# Editing a nanobody against methylated-DNA--protein-cysteine methyltransferase

Our target is methylated-DNA--protein-cysteine methyltransferase: MAVTQYQERVYTLLRQIPSGKVSSYAALSKALDSSPRAVGGALRRNPFAPEVPCHRIICADGSIGGFKGEPQDAPSGVNQTEKLRLLESEGVLFDERGQLLDTTRWWSEFEV

Our starting nanobody, numbered sequentially along its chain, is: QVQLAESGGGLVQPGGSLRLSCSASGGDFEDYAMGWYRQAPGKQRELVASISEYPVEYTNYADSVKGRFTISRDNVEKRVYLEMNNLKPEDTAVYYCNAKLQIVEYWGQGTQVTVSS

Predicted complex (target, then binder):
């Protein structure tokens, strides 16, 4: 599968987030010294999910965020449910409002 | 190190409208999820609305304000807004601006909104 050099940079950093941890769009963008919009695009277009773990990126306030091109408030809820399932299987839990329960799960250490 | 200042509160009649503004200084505003909370006398502070960081900017609303209130952000001016329409007496509270990045959290000093005849 062909991806851009920029997508490769993003996916390289995503692979650094361990199972059971999450990071934020802000932390990833800052680590890449990159446009936050471009980061969002690379996450939406990830052809290697869940092996390249874009599901481990959530919002800065701990809300779960979007997945696979759908925002967190998409009417269908299908991609949101899959993101939640993947994170739950890794021990990352959210409350009924979609907020991260365990703040020790935050990951911010990226090697560029 | 982020400082938040709310404005736009006041006295308004039921059914009226009000626009709250929050200015941010210090830090990288775009990195923060922003929110409005409110606290009425004798009650716990509750989330009113939140908007996640750029570029995602997902919004969340308390059920009691859905369809009446709108949160938005201006990343150039470093401001977050709460448009409040069809105000009700139960919306009377001190409204606080909030900025959150992972475990880091900042609060403004609050602005009073009073909805009364």
């Amino acid at each position: 599968m062909a991806v851009t050099q920029y997508q490769e940079r993003v996916y390289t950093l995503l692979r650094q987030i361990p199972s059971g941890k999450v990071s934020s769009y802000a932390a990833l963008s800052k680590a890449l010294d990159s446009s936050p919009r471009a980061v969002g695009g690379a996450l939406r277009r990830n052809p290697f999910a869940p092996e390249v773990p874009c599901h481990r990126i959530i919002c800065a306030d701990g809300s779960i965020g979007g997945f696979k091109g759908e925002p967190q408030d998409a009417p269908s809820g299908v991609n949101q449910t899959e993101k939640l399932r993947l994170l739950e299987s890794e021990g990352v839990l959210f409350d009924e409002r979609g907020q991260l329960l365990d703040t020790t799960r935050w990951w911010s250490e990226f090697e560029v | 190190q982020v400082q938040l200042a709310e404005s736009g509160g006041g006295l308004v009649q039921p059914g009226g409208s009000l626009r709250l503004s929050c200015s941010a200084s210090g830090g990288d505003f775009e990195d923060y999820a922003m929110g409005w909370y409110r606290q009425a006398p004798g009650k716990q502070r509750e989330l009113v609305a939140s908007i996640s960081e750029y570029p995602v900017e997902y919004t969340n609303y308390a059920d009691s304000v859905k369809g009446r209130f709108t949160i938005s952000r201006d990343n150039v001016e470093k401001r977050v807004y709460l448009e409040m329409n069809n105000l009700k007496p139960e919306d009377t509270a001190v409204y606080y601006c909030n900025a959150k990045l992972q475990i880091v959290e900042y609060w403004g000093q609050g602005t009073q909104v009073t909805v009364s005849s």

Every structure and binding change here comes from computation, not from experimental observation.

## 1. Q to F at position 102

We begin in the binder's CDR3 loop. Q102 hydrogen-bonds to target S24, lies against W106, and pairs its backbone with that of A60. We change it to phenylalanine.

The variant ranks far lower, so the starting design remains our reference. The model cannot place the variant reliably, probably because a bulky ring cannot replace the amide's hydrogen bonding.

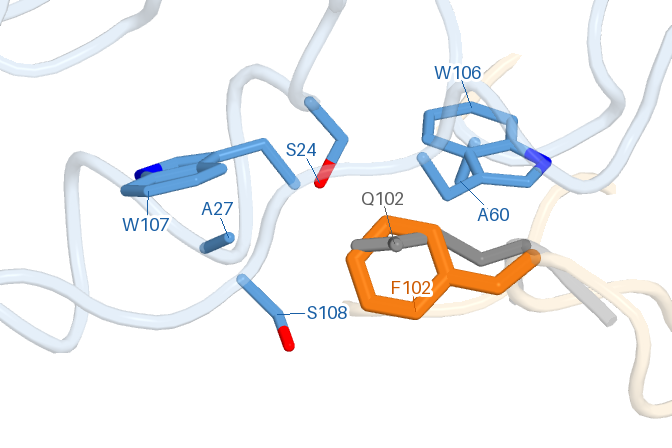
Q to F at position 102 near target S24, A60 and W106, with the old side chain gray, the new one orange and target residues blue. The close-ups each come from a single predicted structure, whose polar contacts are dashed; the text counts only contacts that most of the models share.

## 2. D to Y at position 31

Over in CDR1, binder D31 touches A26 and forms a salt bridge with K30, both in a target helix. We try tyrosine.

Predicted binding is improved, and this becomes the reference. Y31 spreads across target A26, S29, K30 and P36, while binder Q102 gains a hydrogen bond to the backbone of target S24. Covering this surface seems worth more than the salt bridge.

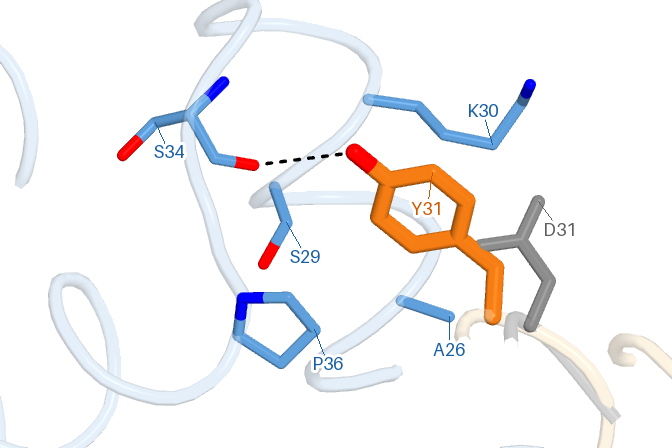
D to Y at position 31, beside target A26, S29, K30 and P36.

## 3. Q to L at position 102

Binder Q102 now hydrogen-bonds to target S23 as well as S24. Leucine is similar in size, but nonpolar.

We see a large predicted loss and keep glutamine. No dependable binding arrangement emerges, which suggests that filling the space is not enough beside these serines.

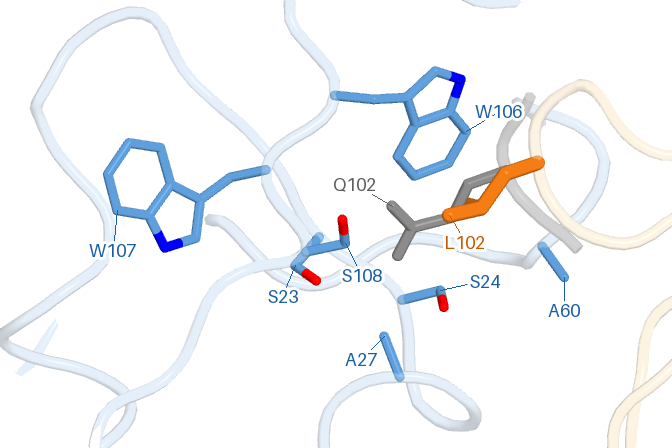
Q to L at position 102, near target S23, S24 and W106.

## 4. Y to N at position 58

In CDR2, binder Y58 rests on target G65 and G66. Here we put asparagine.

This edit is expected to hurt, and we leave it behind. N58 hydrogen-bonds to target Q72 but no longer covers the glycines. Glycine leaves the backbone exposed, which likely suits a broad, flat ring.

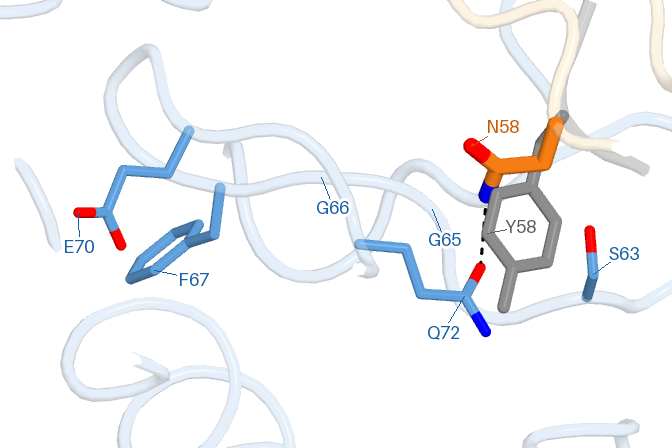
Y to N at position 58, with target G65, G66 and Q72.

## 5. Y to F at position 58

Now we remove only the hydroxyl from binder Y58, the residue over the target's glycines.

The edit is predicted to be tolerated, with no clear gain, so tyrosine stays. F58 still covers target G65 and G66 and also reaches E70 and Q72. The ring appears to be what matters.

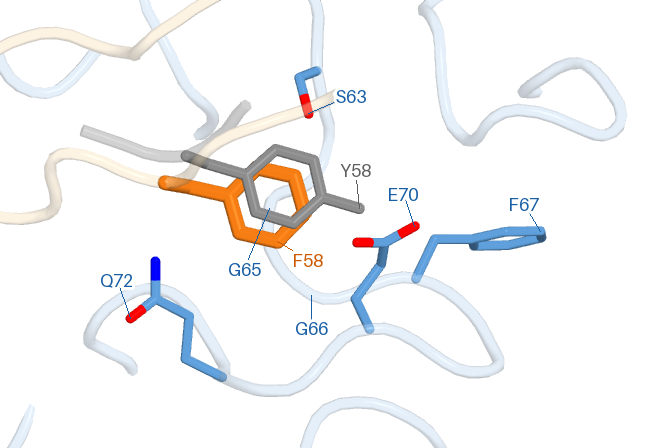
Y to F at position 58, with target G65, G66, E70 and Q72.

## 6. S to E at position 52

Binder S52, also in CDR2, sits against C59 in a target loop. Glutamate adds length and negative charge.

This variant ranks far below the reference and is dropped. Its placement is uncertain, so we can only suspect crowding, or repulsion from nearby target D61.

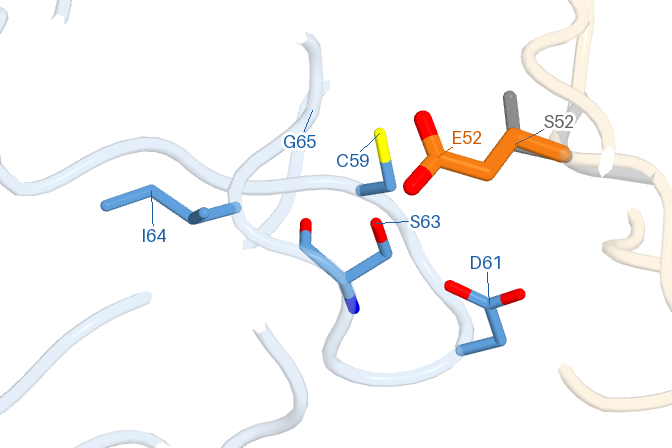
S to E at position 52, overlaid on the reference pose near target C59 and D61.

## 7. L to W at position 101

Binder L101, in CDR3, only grazes target S24, A26, A27, K30 and A60. We enlarge it to tryptophan.

Predicted binding is reduced, and leucine stays. W101 does settle against target A26 and K30, but binder Q102 loses its hydrogen bond to target S23. The extra bulk may disturb this important neighbor.

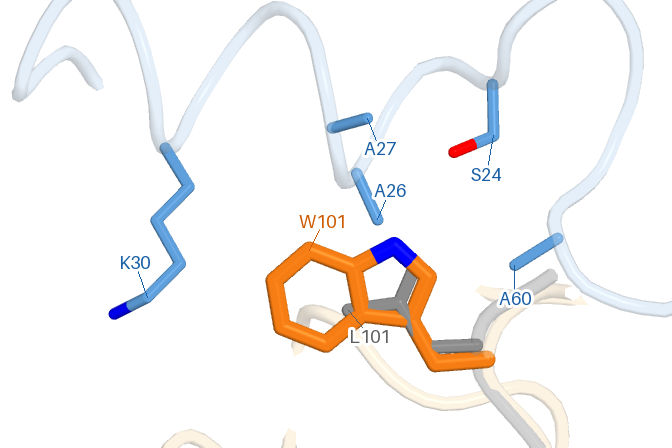
L to W at position 101, near target S24, A26 and K30.

## 8. Q to V at position 102

Back to binder Q102, with its hydrogen bonds to target S23, S24 and A60. This time we try the shorter, branched valine.

The edit is predicted to be very damaging, so we discard it. Again the model cannot settle on a complex. Large, medium and small nonpolar replacements all point to a need for glutamine's amide.

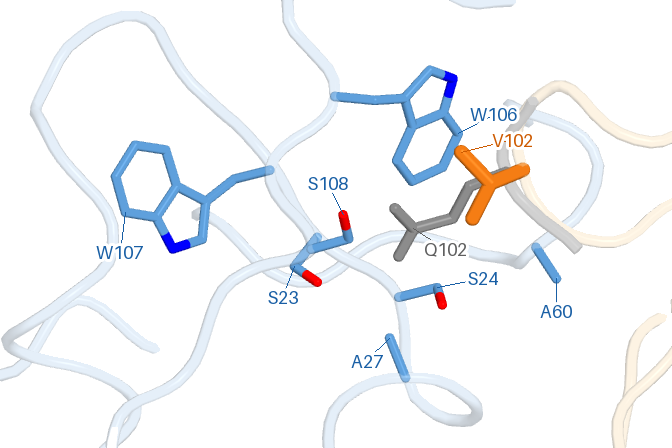
V in place of Q at position 102, near target S23, S24 and A60.

## 9. Y to S at position 58

Serine offers a hydroxyl without the ring that binder Y58 lays over target G65 and G66.

The predicted loss is large, and the reference holds. S58 hydrogen-bonds to target Q72 but leaves the glycines uncovered. As with asparagine, that bond apparently cannot compensate.

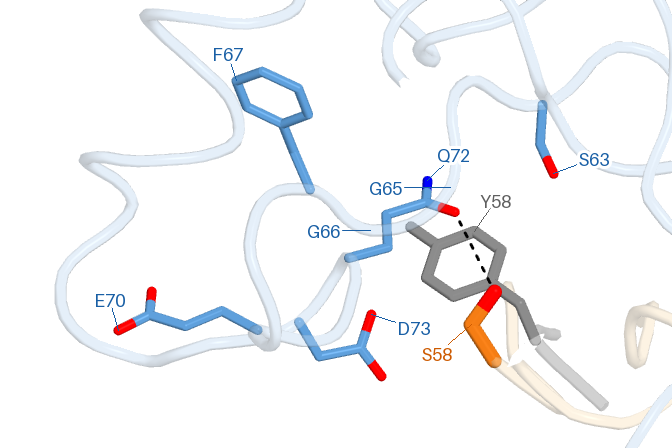
Y to S at position 58, with target G65, G66 and Q72.

## 10. E to I at position 57

Next door in CDR2, binder E57 only brushes target Q72. We swap its charge for nonpolar isoleucine.

This is predicted to be advantageous, and we take it as our reference. Yet I57 has no lasting contact with the target, so the contacts do not explain the gain.

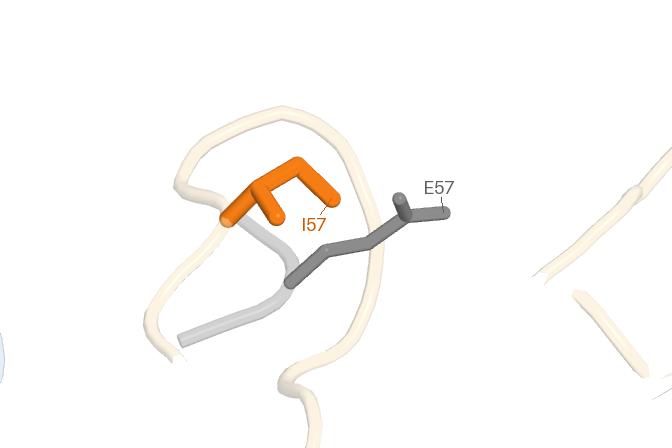
E to I at position 57, with no target residue close enough to show.

## 11. Y to R at position 58

In this reference, binder Y58 lies against target C59 as well as G65 and G66. We try arginine, long and positively charged.

Predicted binding is sharply reduced, and we keep tyrosine. R58 merely skims target C59, I64 and G65, although binder E30 picks up contact with target P36. A flexible, charged chain seems a poor substitute for the ring.

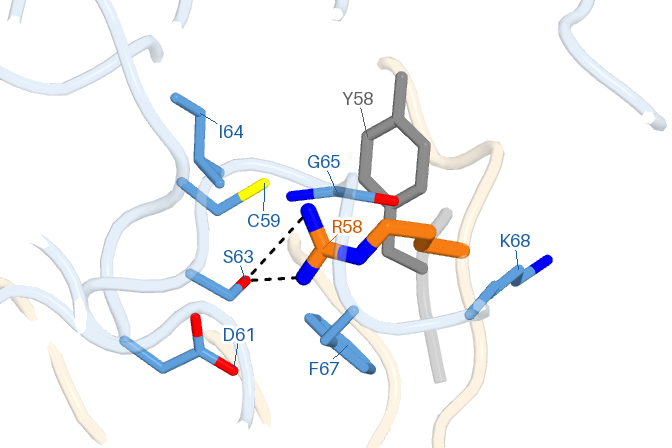
Y to R at position 58, near target C59, I64 and G65.

## 12. Y to K at position 58

Lysine is the other positive option for binder Y58 on the target's C59, G65 and G66 patch.

It ranks much lower and is set aside. K58 makes no persistent target contact. Of the replacements here, only the aromatic one preserves predicted binding.

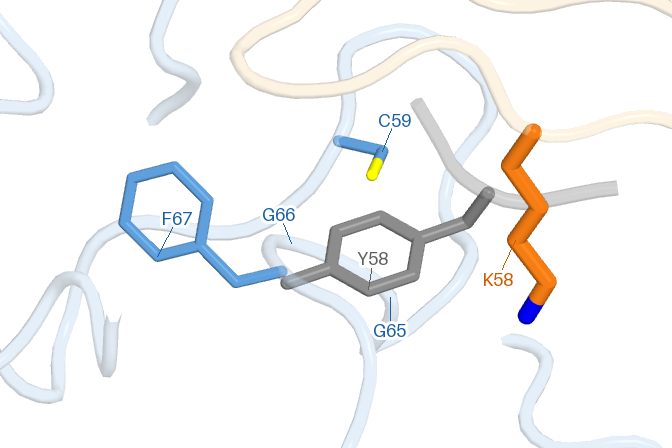
Y to K at position 58, near target C59, G65 and G66.

## 13. V to G at position 56

Binder V56, in CDR2, leans on target Y25. Glycine removes the side chain altogether.

The variant ranks higher and becomes the reference. G56 has no stable target contact, but binder Y54 gains a backbone-to-backbone hydrogen bond with target R37, and binder E30 meets target P36. Perhaps glycine's flexibility lets the loop sit more comfortably.

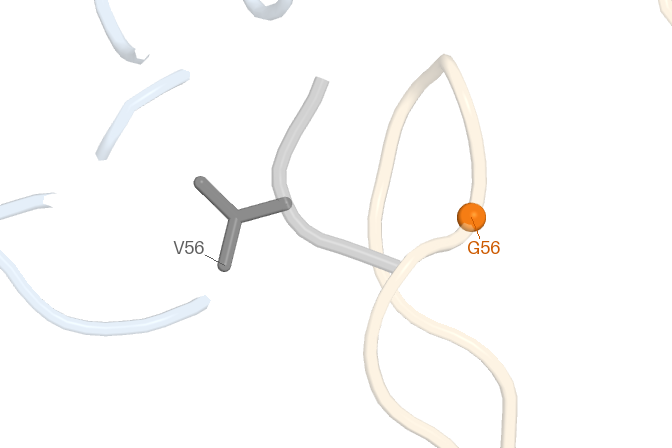
V to G at position 56, with the old binder overlaid on the new pose and no target residue close enough to show.

## 14. K to S at position 100

In CDR3, binder K100 lies against target D61. Serine is short and uncharged.

We expect this edit to hurt badly, so lysine stays. The model finds no trustworthy pose. Lysine's reach or its charge beside the aspartate may matter, but this variant cannot separate them.

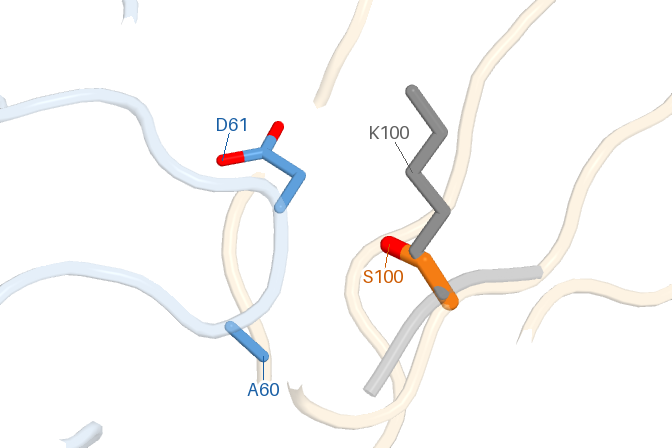
K to S at position 100, overlaid on the reference pose beside target A60 and D61.

## 15. Y to M at position 31

Binder Y31 covers target A26, S29, K30 and P36, and now hydrogen-bonds to the backbone of S34. We try flexible, nonpolar methionine.

The result is a predicted loss, and tyrosine remains. M31 keeps target A26, K30 and P36 but misses S29 and S34. Binder D28 also loses its salt bridge to target K30, and binder Y54 its backbone bond to target R37. Nonpolar contact seems to do only part of tyrosine's job.

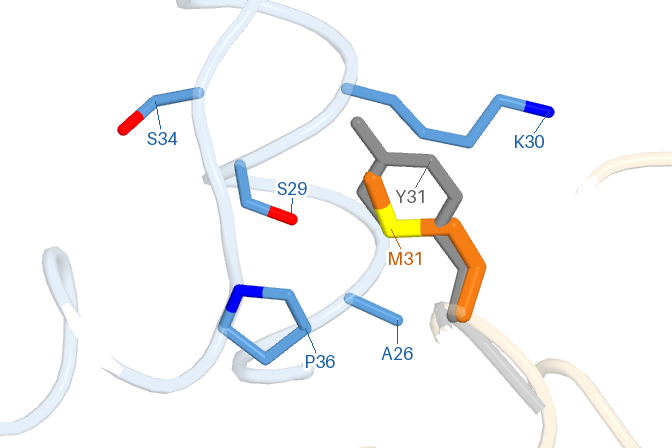
Y to M at position 31, with target A26, S29, K30, S34 and P36.

## 16. Y to V at position 54

Binder Y54, in CDR2, touches target R37 and pairs with its backbone. We shrink it to valine.

Predicted binding is essentially unchanged, and we keep the reference. V54 touches target Y25 instead. Binder E30 loses contact with target P36, and binder E53 its bond to the backbone of target Y25. This position apparently allows more than one arrangement.

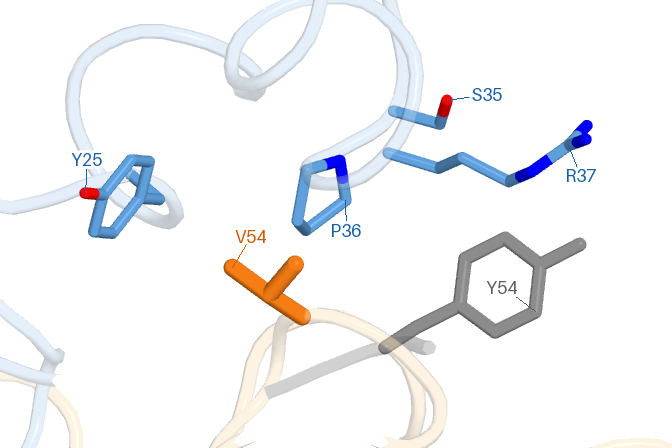
Y to V at position 54, near target Y25, P36 and R37.

## 17. Y to D at position 31

Now we return binder Y31, which spans target A26 to P36, to its original aspartate.

The variant ranks far lower, so tyrosine stays. D31 touches target A26 and restores the K30 salt bridge, but binder E30 and Y54 let go of target P36 and R37. Tyrosine may help hold these neighboring contacts in place.

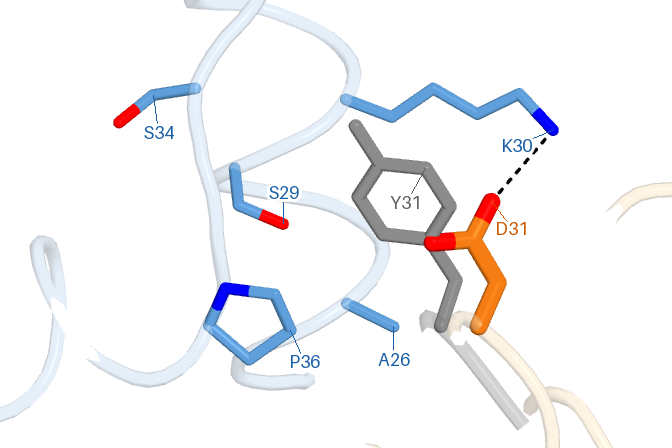
Y to D at position 31, beside target A26, K30 and P36.

## 18. P to Y at position 55

Binder P55, in CDR2, rests against target R37. We replace this rigid residue with tyrosine.

The edit is predicted to be strongly damaging and is not kept. Y55 still meets target R37, and binder Y54 gains contact with target P36. But binder E30 and Y31 both lose that proline, and Y31 loses its bond to target S34. Binder P55 probably maintains a loop shape that accommodates CDR1.

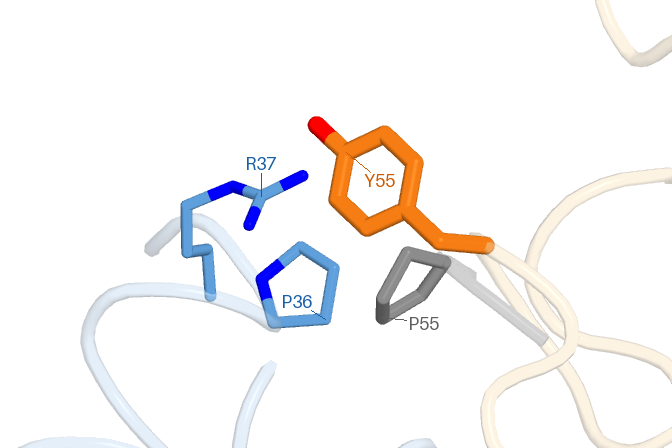
P to Y at position 55, beside target P36 and R37.

## What this target wants

Our best design carries D to Y at position 31, E to I at position 57 and V to G at position 56. It ranks far above the start, with a confidently predicted interface.

Its sequence is: QVQLAESGGGLVQPGGSLRLSCSASGGDFEYYAMGWYRQAPGKQRELVASISEYPGIYTNYADSVKGRFTISRDNVEKRVYLEMNNLKPEDTAVYYCNAKLQIVEYWGQGTQVTVSS

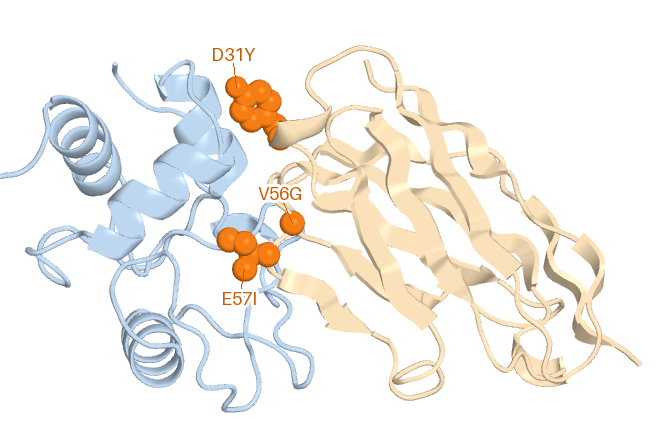
The final complex, with the target pale blue, the binder pale orange and the changed side chains as orange spheres.

So what do the predictions favor? They favor glutamine at binder position 102, hydrogen-bonding to target S23 and S24. They favor tyrosine at 31, across the target helix and P36, and an aromatic ring at 58, over the target's glycines. Binder D28 and E53 add polar contacts in the model, though neither is tested.

On narrower evidence, they favor keeping the binder's S52 small, K100 beside target D61, and P55 beside target R37. Glycine at 56 and isoleucine at 57 are preferred without steady target contact, and 54 accepts tyrosine or valine.

They argue against nonpolar residues at 102, small polar or positive ones at 58, tryptophan at 101, and trading the ring at 31 for a salt bridge.